Side-chain swaps in a nanobody against an ankyrin repeat protein

The target is an ankyrin repeat domain-containing protein from Streptomycetaceae.

Target sequence: MTMADALKRENPWTPAHQAVELSEHATLTRVLDEGADADEVCCRMNLLMHAIDTEVDVANQSGEPIDSALTAVLLAYGADPHLAVNGETAYDWASELRHDMAIRLMDRFSTRQAKLKARFRSIRRR

Starting nanobody, numbered sequentially along the chain: ELQLVESGGGLVQAGGSLTVSCAASGFGGRTIFMGWSRQAPGKERELVAGINRFGGTFYADTVKGRFTISRDNAKNTLYLQMNSLKPEDTAMYYCARAAVDLRPGGSPQIYWGQGTQVTVSG

This is the structural model for those sequences.
């Protein structure tokens, strides 16, 4: 068995999770546009958890500041940061990994969701 | 600029134990998988153990139950604990690292160390 074969077998990522693992932002966007679930679970994590972990891993290995692009893309596509997988949420992962920008982004998108729901309820009552 | 340096090889009696180490230094992209391959005289190189960045492990059937791979991320060091060694485990052991260029669209590249010799007598 080759290293390449081992990589595929040990983490048989879905197309969306593979795009996250490899930090392929354009591929992630395209896969989401094609109908992939922004809350998809693979290997005991959803896409938002996987993105947070990947962004921290990239920063740790490169010595660069933590990038938030994968997290931002997923939130823009409607990923829900409050969904639990095995009793943990994306907030729990971001807090443990000290990914402060991810927390700020999740808060900002949660506030936008609340405002949109309130506006939609107002329109419906009319 | 990435370097992989193996150490810990040597001569050991059949049934004995040995630990080989691989220290990684320098930047060569984001590590997504590390492993140990071996090459005996007259044979092709084979992957015997691997570990992904989430701690998932792979073992070849010929070493399963006898070898244990582990990684110390703080020291950027990969270990292979080899127990119940047999003469057929005699080989040059190579550390391997799969890493991805941090630019979008990068493909995994495989980096190899110089190898450390393990010789099992008996």
């Amino acid at each position: 068995m080759t290293m390449a074969d081992a990589l595929k077998r040990e983490n048989p990522w879905t197309p969306a999770h593979q795009a996250v693992e490899l930090s392929e932002h354009a591929t992630l966007t395209r896969v989401l546009d094609e109908g992939a679930d922004a809350d998809e679970v693979c290997c005991r994590m959803n896409l938002l958890m996987h993105a947070i972990d990947t962004e921290v891993d990239v920063a740790n290995q490169s010595g660069e500041p933590i990038d938030s692009a994968l997290t931002a893309v997923l939130l823009a596509y409607g990923a829900d940061p409050h969904l639990a997988v095995n009793g943990e949420t994306a907030y729990d992962w971001a807090s443990e990994l000290r990914h402060d920008m991810a927390i700020r982004l999740m808060d900002r998108f949660s506030t936008r969701q609340a405002k949109l729901k309130a506006r939609f309820r107002s329109i419906r009552r009319r | 600029e990435l370097q992989l340096v193996e150490s810990g090889g040597g001569l050991v009696q059949a049934g004995g134990s040995l630990t080989v180490s691989c220290a990684a230094s320098g930047f060569g992209g984001r590590t997504i998988f590390m492993g140990w391959s071996r090459q005996a005289p007259g044979k092709e190189r084979e992957l015997v153990a691997g570990i992904n960045r989430f701690g998932g492990t792979f073992y070849a059937d010929t070493v399963k139950g006898r070898f244990t791979i582990s990684r110390d991320n703080a020291k950027n060091t990969l270990y292979l604990q080899m127990n119940s060694l047999k003469p057929e485990d005699t080989a040059m052991y190579y550390c391997a690292r799969a890493a991805v260029d941090l630019r979008p669209g990068g493909s995994p590249q495989i980096y190899w160390g110089q190898g450390t010799q393990v010789t099992v007598s008996g």

All structures and binding effects here are computed rather than measured, and may be mistaken.

Q: The first mutant puts phenylalanine in place of the nanobody's Leu102, a CDR3 residue resting on target Val58. How should it rank against the start?

A: About level in predicted binding, so the start stays. The ring lies against target Gln61 and Ser62 instead, while binder Thr31 loses a hydrogen bond to Gln61, perhaps an even trade.

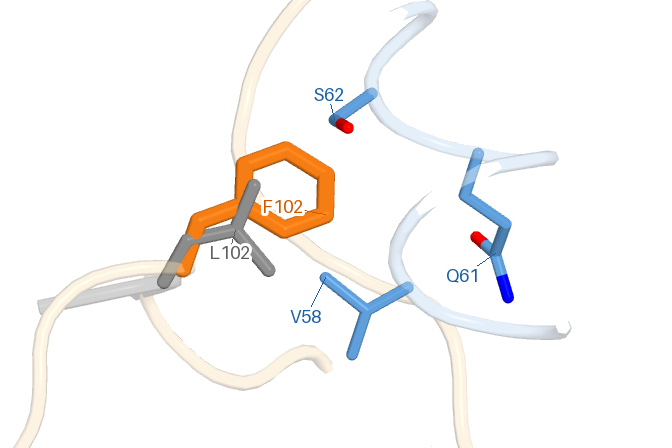
Phenylalanine (orange) in place of Leu102 (gray), with target Val58, Gln61 and Ser62 (blue). Dashes in these pictures mark polar contacts in a single prediction; the text counts only contacts that most of the models share.

Q: Does the fit improve if that same swap comes with leucine in place of Phe27 and threonine in place of Ser107? Phe27, in CDR1, touches target Ser62; Ser107, in CDR3, has no lasting contact.

A: Yes, predicted binding improves greatly, and all three swaps are kept. Phe102 covers target Val58, Gln61 and Ser62, the other two make no stable contact, and binder Thr31 again loses its bond. Since Phe102 alone changes little, the gain seems to need at least one companion swap, though the contacts do not show why.

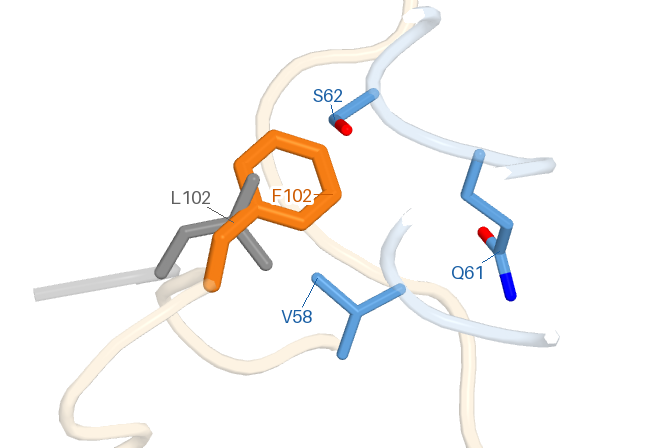
Phenylalanine in place of Leu102, beside target Val58, Gln61 and Ser62.

Q: Ala98, in CDR3, sits against target Leu7. Is tryptophan in its place likely to gain or lose affinity?

A: It is predicted to lose a great deal. No reliable binding arrangement emerges, probably because the bulky indole cannot fit where a methyl group sits.

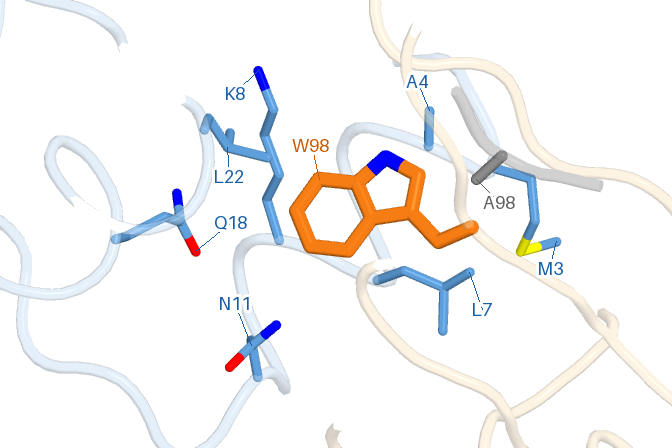
Tryptophan in place of Ala98, among target residues including Met3, Leu7 and Leu22.

Q: How should a mutant rank with phenylalanine in place of Arg30, tyrosine in place of Arg53 and threonine in place of Pro104? Arg30 (CDR1) and Arg53 (CDR2) form salt bridges with target Glu21 and Asp57, Arg53 also pairs with target Asp53, and Pro104 (CDR3) touches target Glu24.

A: Far below the best design so far in predicted binding, with no dependable placement on the target. Neutral rings presumably cannot replace positive charges at this acidic patch, though no swap is tested alone.

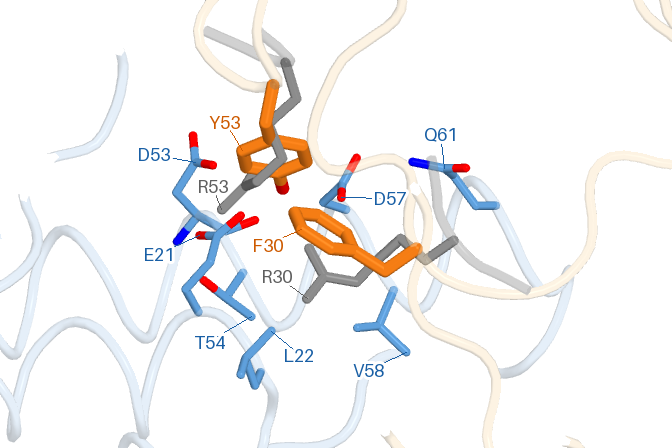
Phenylalanine and tyrosine in place of Arg30 and Arg53, overlaid on the earlier pose near target Glu21, Asp53 and Asp57.

Q: Does the fit improve with glycine in place of Arg30, serine in place of Phe33 and leucine in place of Ile110? Arg30 bridges to the target's acids, Phe33 (CDR1) covers target Met3, Ala6, Leu7 and Glu10, and Ile110 (CDR3) meets Met3.

A: No, predicted binding worsens sharply, and the complex cannot be modelled with confidence. Lost charge and lost nonpolar surface may both contribute.

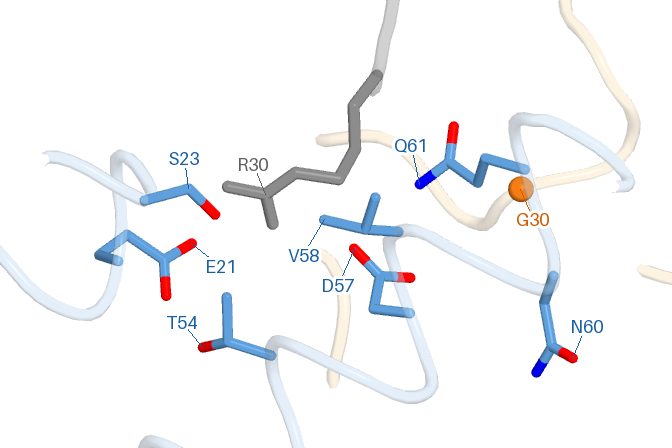
Glycine in place of Arg30, overlaid on the earlier pose near target Glu21, Asp57 and Gln61.

Q: Phe54, in CDR2, lies against target Trp13 and Met45. Would tryptophan in its place gain or lose affinity?

A: It is predicted to gain, and is carried forward. Trp54 keeps the Trp13 contact and trades Met45 for packing and a hydrogen bond with target Asp53. The likely advantage is the indole NH, a donor that phenylalanine lacks.

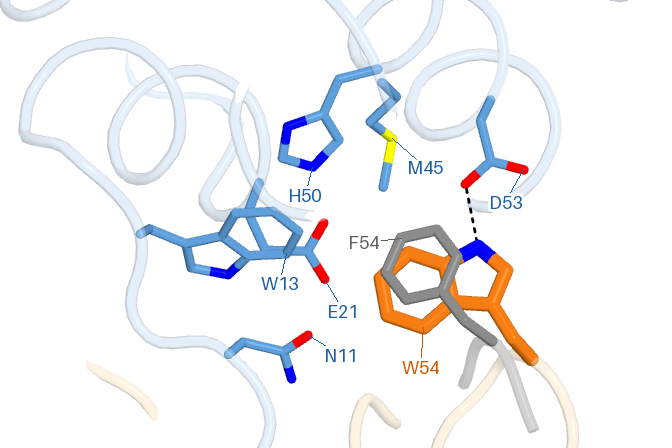
Tryptophan in place of Phe54, with target Trp13, Met45 and Asp53.

Q: Where should tyrosine in place of Trp54 rank, given the indole's contacts with target Trp13 and Asp53?

A: Far below the best design so far, by prediction. Tyr54 touches target Trp13 and Met45 and hydrogen-bonds to Glu21 and His50, but loses Asp53. This suggests that ring size and the particular partner matter more than simply making hydrogen bonds.

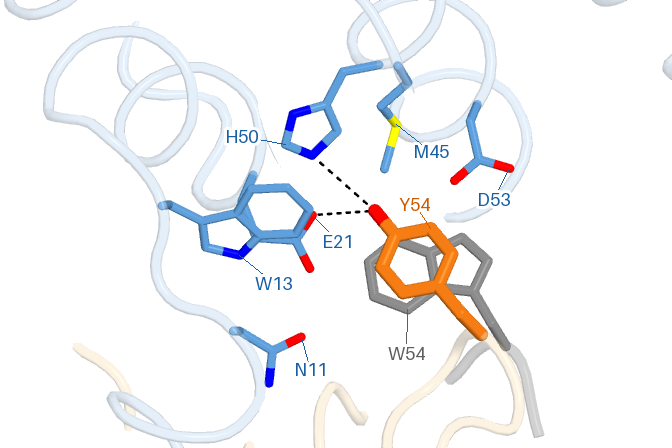
Tyrosine in place of Trp54, with target Trp13, Glu21, Met45, His50 and Asp53.

Q: Phe102 now rests on target Gln61 and Ser62. Does arginine in its place improve the fit?

A: No, predicted binding worsens. Arg102 finds no lasting partner, so a flexible, charged chain seems a poor substitute for a ring on this uncharged surface.

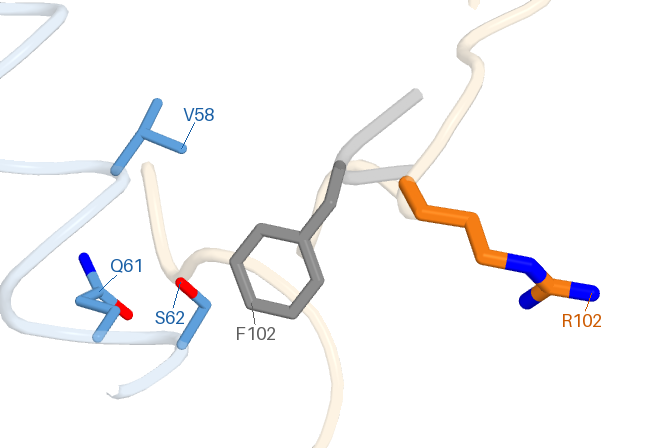
Arginine in place of Phe102, near target Val58, Gln61 and Ser62.

Q: Would tyrosine in place of Phe102, on that same surface, gain or lose affinity?

A: A loss is predicted. Tyr102 touches target Val58 and Ser62 and hydrogen-bonds to the Ser62 backbone, but leaves Gln61. The new bond may not repay the cost of stripping water from the hydroxyl.

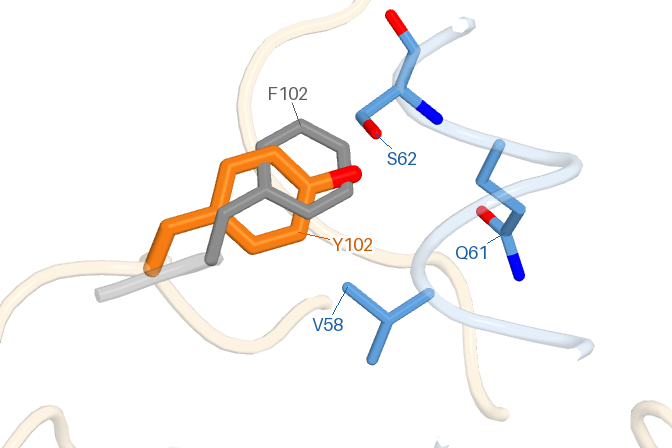
Tyrosine in place of Phe102, near target Val58, Gln61 and Ser62.

Q: Phe33 lies over target Met3, Ala6 and Leu7. How should valine in its place rank?

A: About level in predicted binding, so Phe33 stays. Val33 still reaches Met3 and Leu7, though not Ala6, which suggests this nonpolar patch does not require a ring.

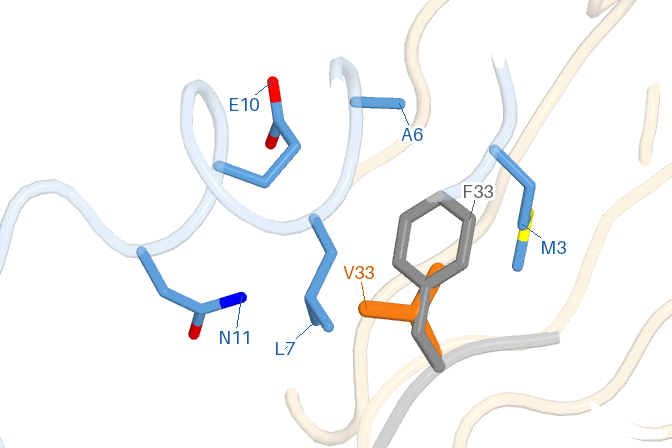
Valine in place of Phe33, with target Met3, Ala6 and Leu7.

Q: Does the fit improve with valine in place of Phe58, isoleucine in place of Phe102 and tyrosine in place of Gly105? Phe58 (CDR2) touches target Met1, Phe102 meets target Gln61 and Ser62, and Gly105 (CDR3) grazes target Leu22 and Ser23.

A: No, predicted binding worsens. Tyr105 settles on target Ser23 and His25, but Val58 hardly reaches the target, Ile102 keeps only Ser62, and binder Ala98 leaves target Leu7. Together, the losses probably outweigh the added packing.

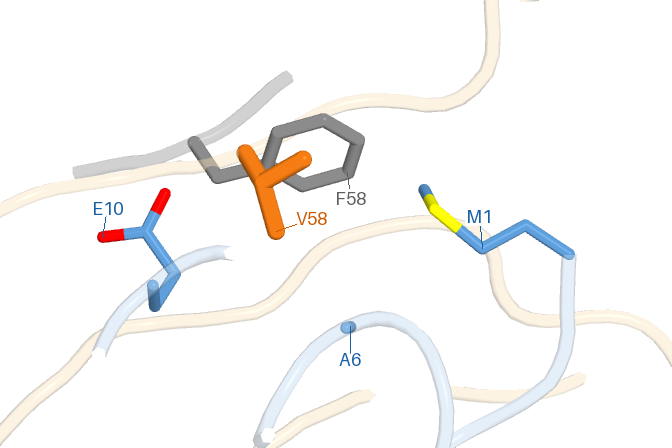
Valine in place of Phe58, with target Met1, Ala6 and Glu10.

Q: Would leucine in place of Phe33, over target Met3, Ala6 and Leu7, gain or lose affinity?

A: A gain is predicted, and Leu33 joins the best design so far. It keeps those partners, while binder Pro108 now reaches target Leu7 and binder Ile110 reaches target Ala4. Longer than valine and smaller than phenylalanine, leucine may cover the helix while letting CDR3 settle closer.

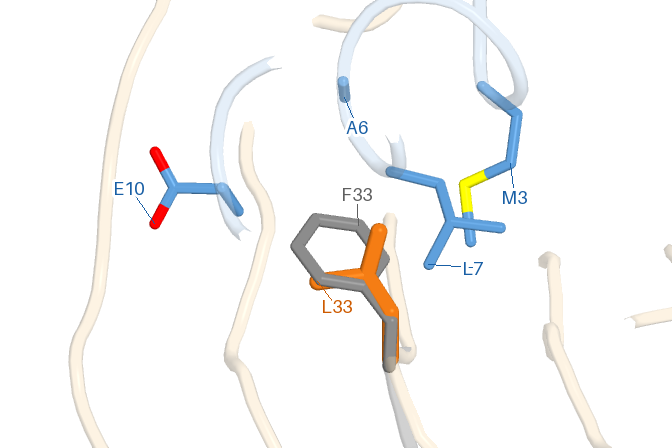
Leucine in place of Phe33, with target Met3, Ala6, Leu7 and Glu10.

Q: How should a mutant rank with glutamate in place of Arg53, glycine in place of Ala96 and threonine in place of Gly105? Arg53 bridges to the target's acids; in CDR3, Ala96 touches target Met3 and Gly105 brushes target Glu24.

A: Far lower in predicted binding, with no trustworthy bound structure. Repulsion between Glu53 and the acidic patch is a plausible cause, but the other swaps may contribute.

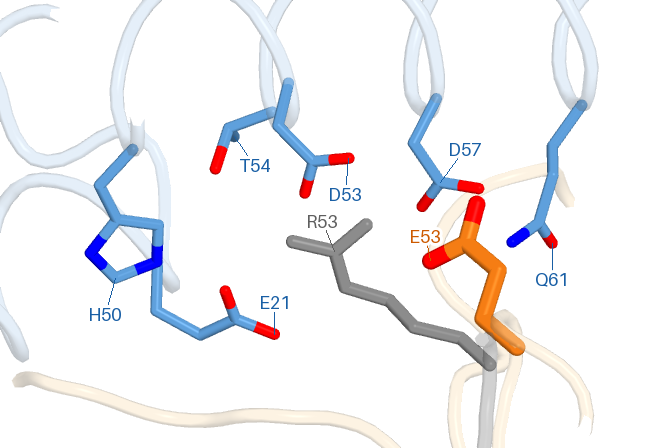
Glutamate in place of Arg53, overlaid on the earlier pose near target Glu21, Asp53 and Asp57.

Q: Does the fit improve with methionine in place of Ala96, valine in place of Phe102 and lysine in place of Pro104? Ala96 meets target Met3, Phe102 covers target Gln61 and Ser62, and Pro104 skims target Ser23 and Glu24.

A: No, predicted binding is much worse. Met96 keeps Met3, Val102 holds only Ser62, and Lys104 grazes Ser23. Binder Leu33 loses target Ala6, and binder Ala98 and Pro108 lose target Leu7, suggesting that the combination loosens packing on that helix.

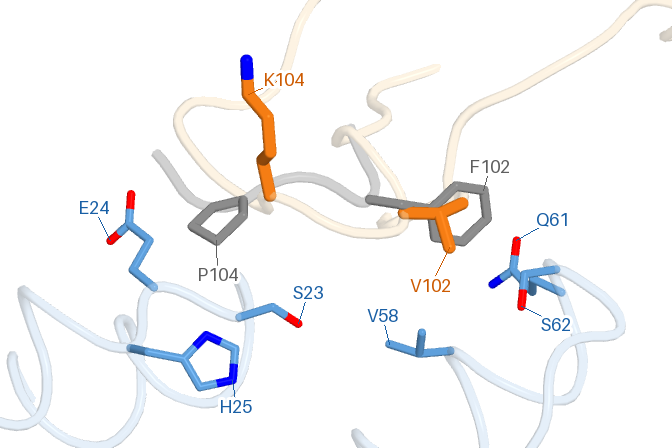
Valine and lysine in place of Phe102 and Pro104, near target Ser23, Glu24, Gln61 and Ser62.

Q: Would affinity rise or fall with leucine in place of Trp54, tyrosine in place of Phe102 and threonine in place of Ile110? Their respective target partners are Trp13 and Asp53, Gln61 and Ser62, and Met3 and Ala4.

A: It is predicted to fall steeply, leaving the nanobody's placement uncertain. Tyr102 is unfavorable alone, and losing the indole and making position 110 polar probably add to the cost.

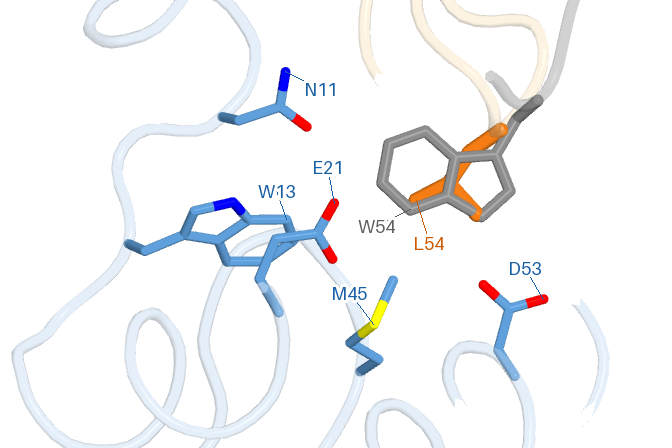
Leucine in place of Trp54, with target Trp13, Met45 and Asp53.

Q: How should a mutant rank with alanine in place of Arg53, arginine in place of Phe102 and alanine in place of Pro108? Arg53 holds the acidic patch and hydrogen-bonds to target Thr54, Phe102 covers target Gln61 and Ser62, and Pro108 touches target Leu7 and Leu22.

A: Far below the best design so far in predicted binding. Ala53 loses contact, Ala108 keeps only Leu7, and the nanobody shifts, with Arg102 taking over target Glu21, Asp53, Thr54 and Asp57. Binder Arg30 loses its bridge to Asp57, so supplying the charge from another loop appears to disturb neighboring contacts.

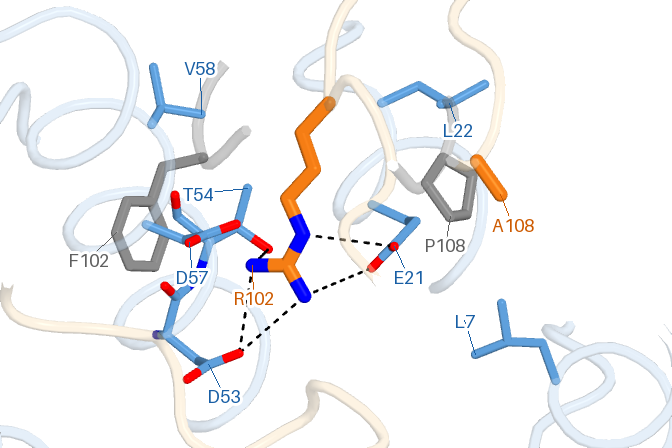
Arginine and alanine in place of Phe102 and Pro108, with the earlier binder overlaid on the new pose near target Leu7, Glu21, Asp53 and Asp57.

The best design overall carries Leu27, Leu33, Trp54, Phe102 and Thr107. Its predicted binding is far better than the start's, and its interface is modelled with confidence.

Final nanobody: ELQLVESGGGLVQAGGSLTVSCAASGLGGRTILMGWSRQAPGKERELVAGINRWGGTFYADTVKGRFTISRDNAKNTLYLQMNSLKPEDTAMYYCARAAVDFRPGGTPQIYWGQGTQVTVSG

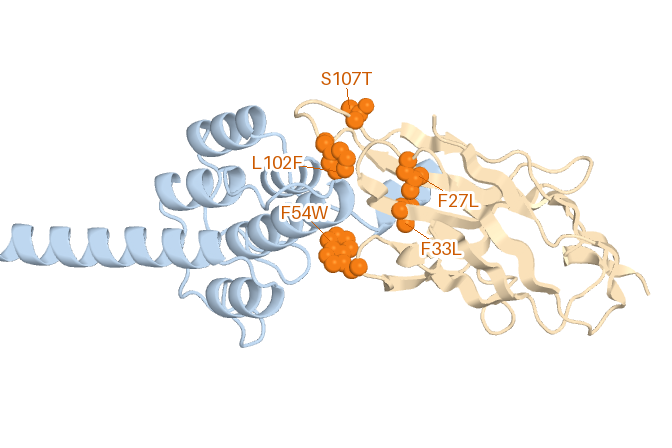
The final complex, with the target pale blue, the nanobody pale orange and side chains that differ from the start as orange spheres.

The predictions favor arginines at binder positions 30 and 53, facing the acidic patch of target Glu21, Asp53 and Asp57, and tryptophan at 54, reaching target Trp13 and Asp53. Against the helix bearing target Met3 and Leu7, they favor modest nonpolar side chains: leucine at 33 and alanine at 98, alongside Ala96, Pro108 and Ile110. At 102 they favor phenylalanine, in a design that also carries Leu27 and Thr107. They disfavor tryptophan at 98, tyrosine at 54, arginine or tyrosine at 102, and every tested combination that removes Arg30 or Arg53.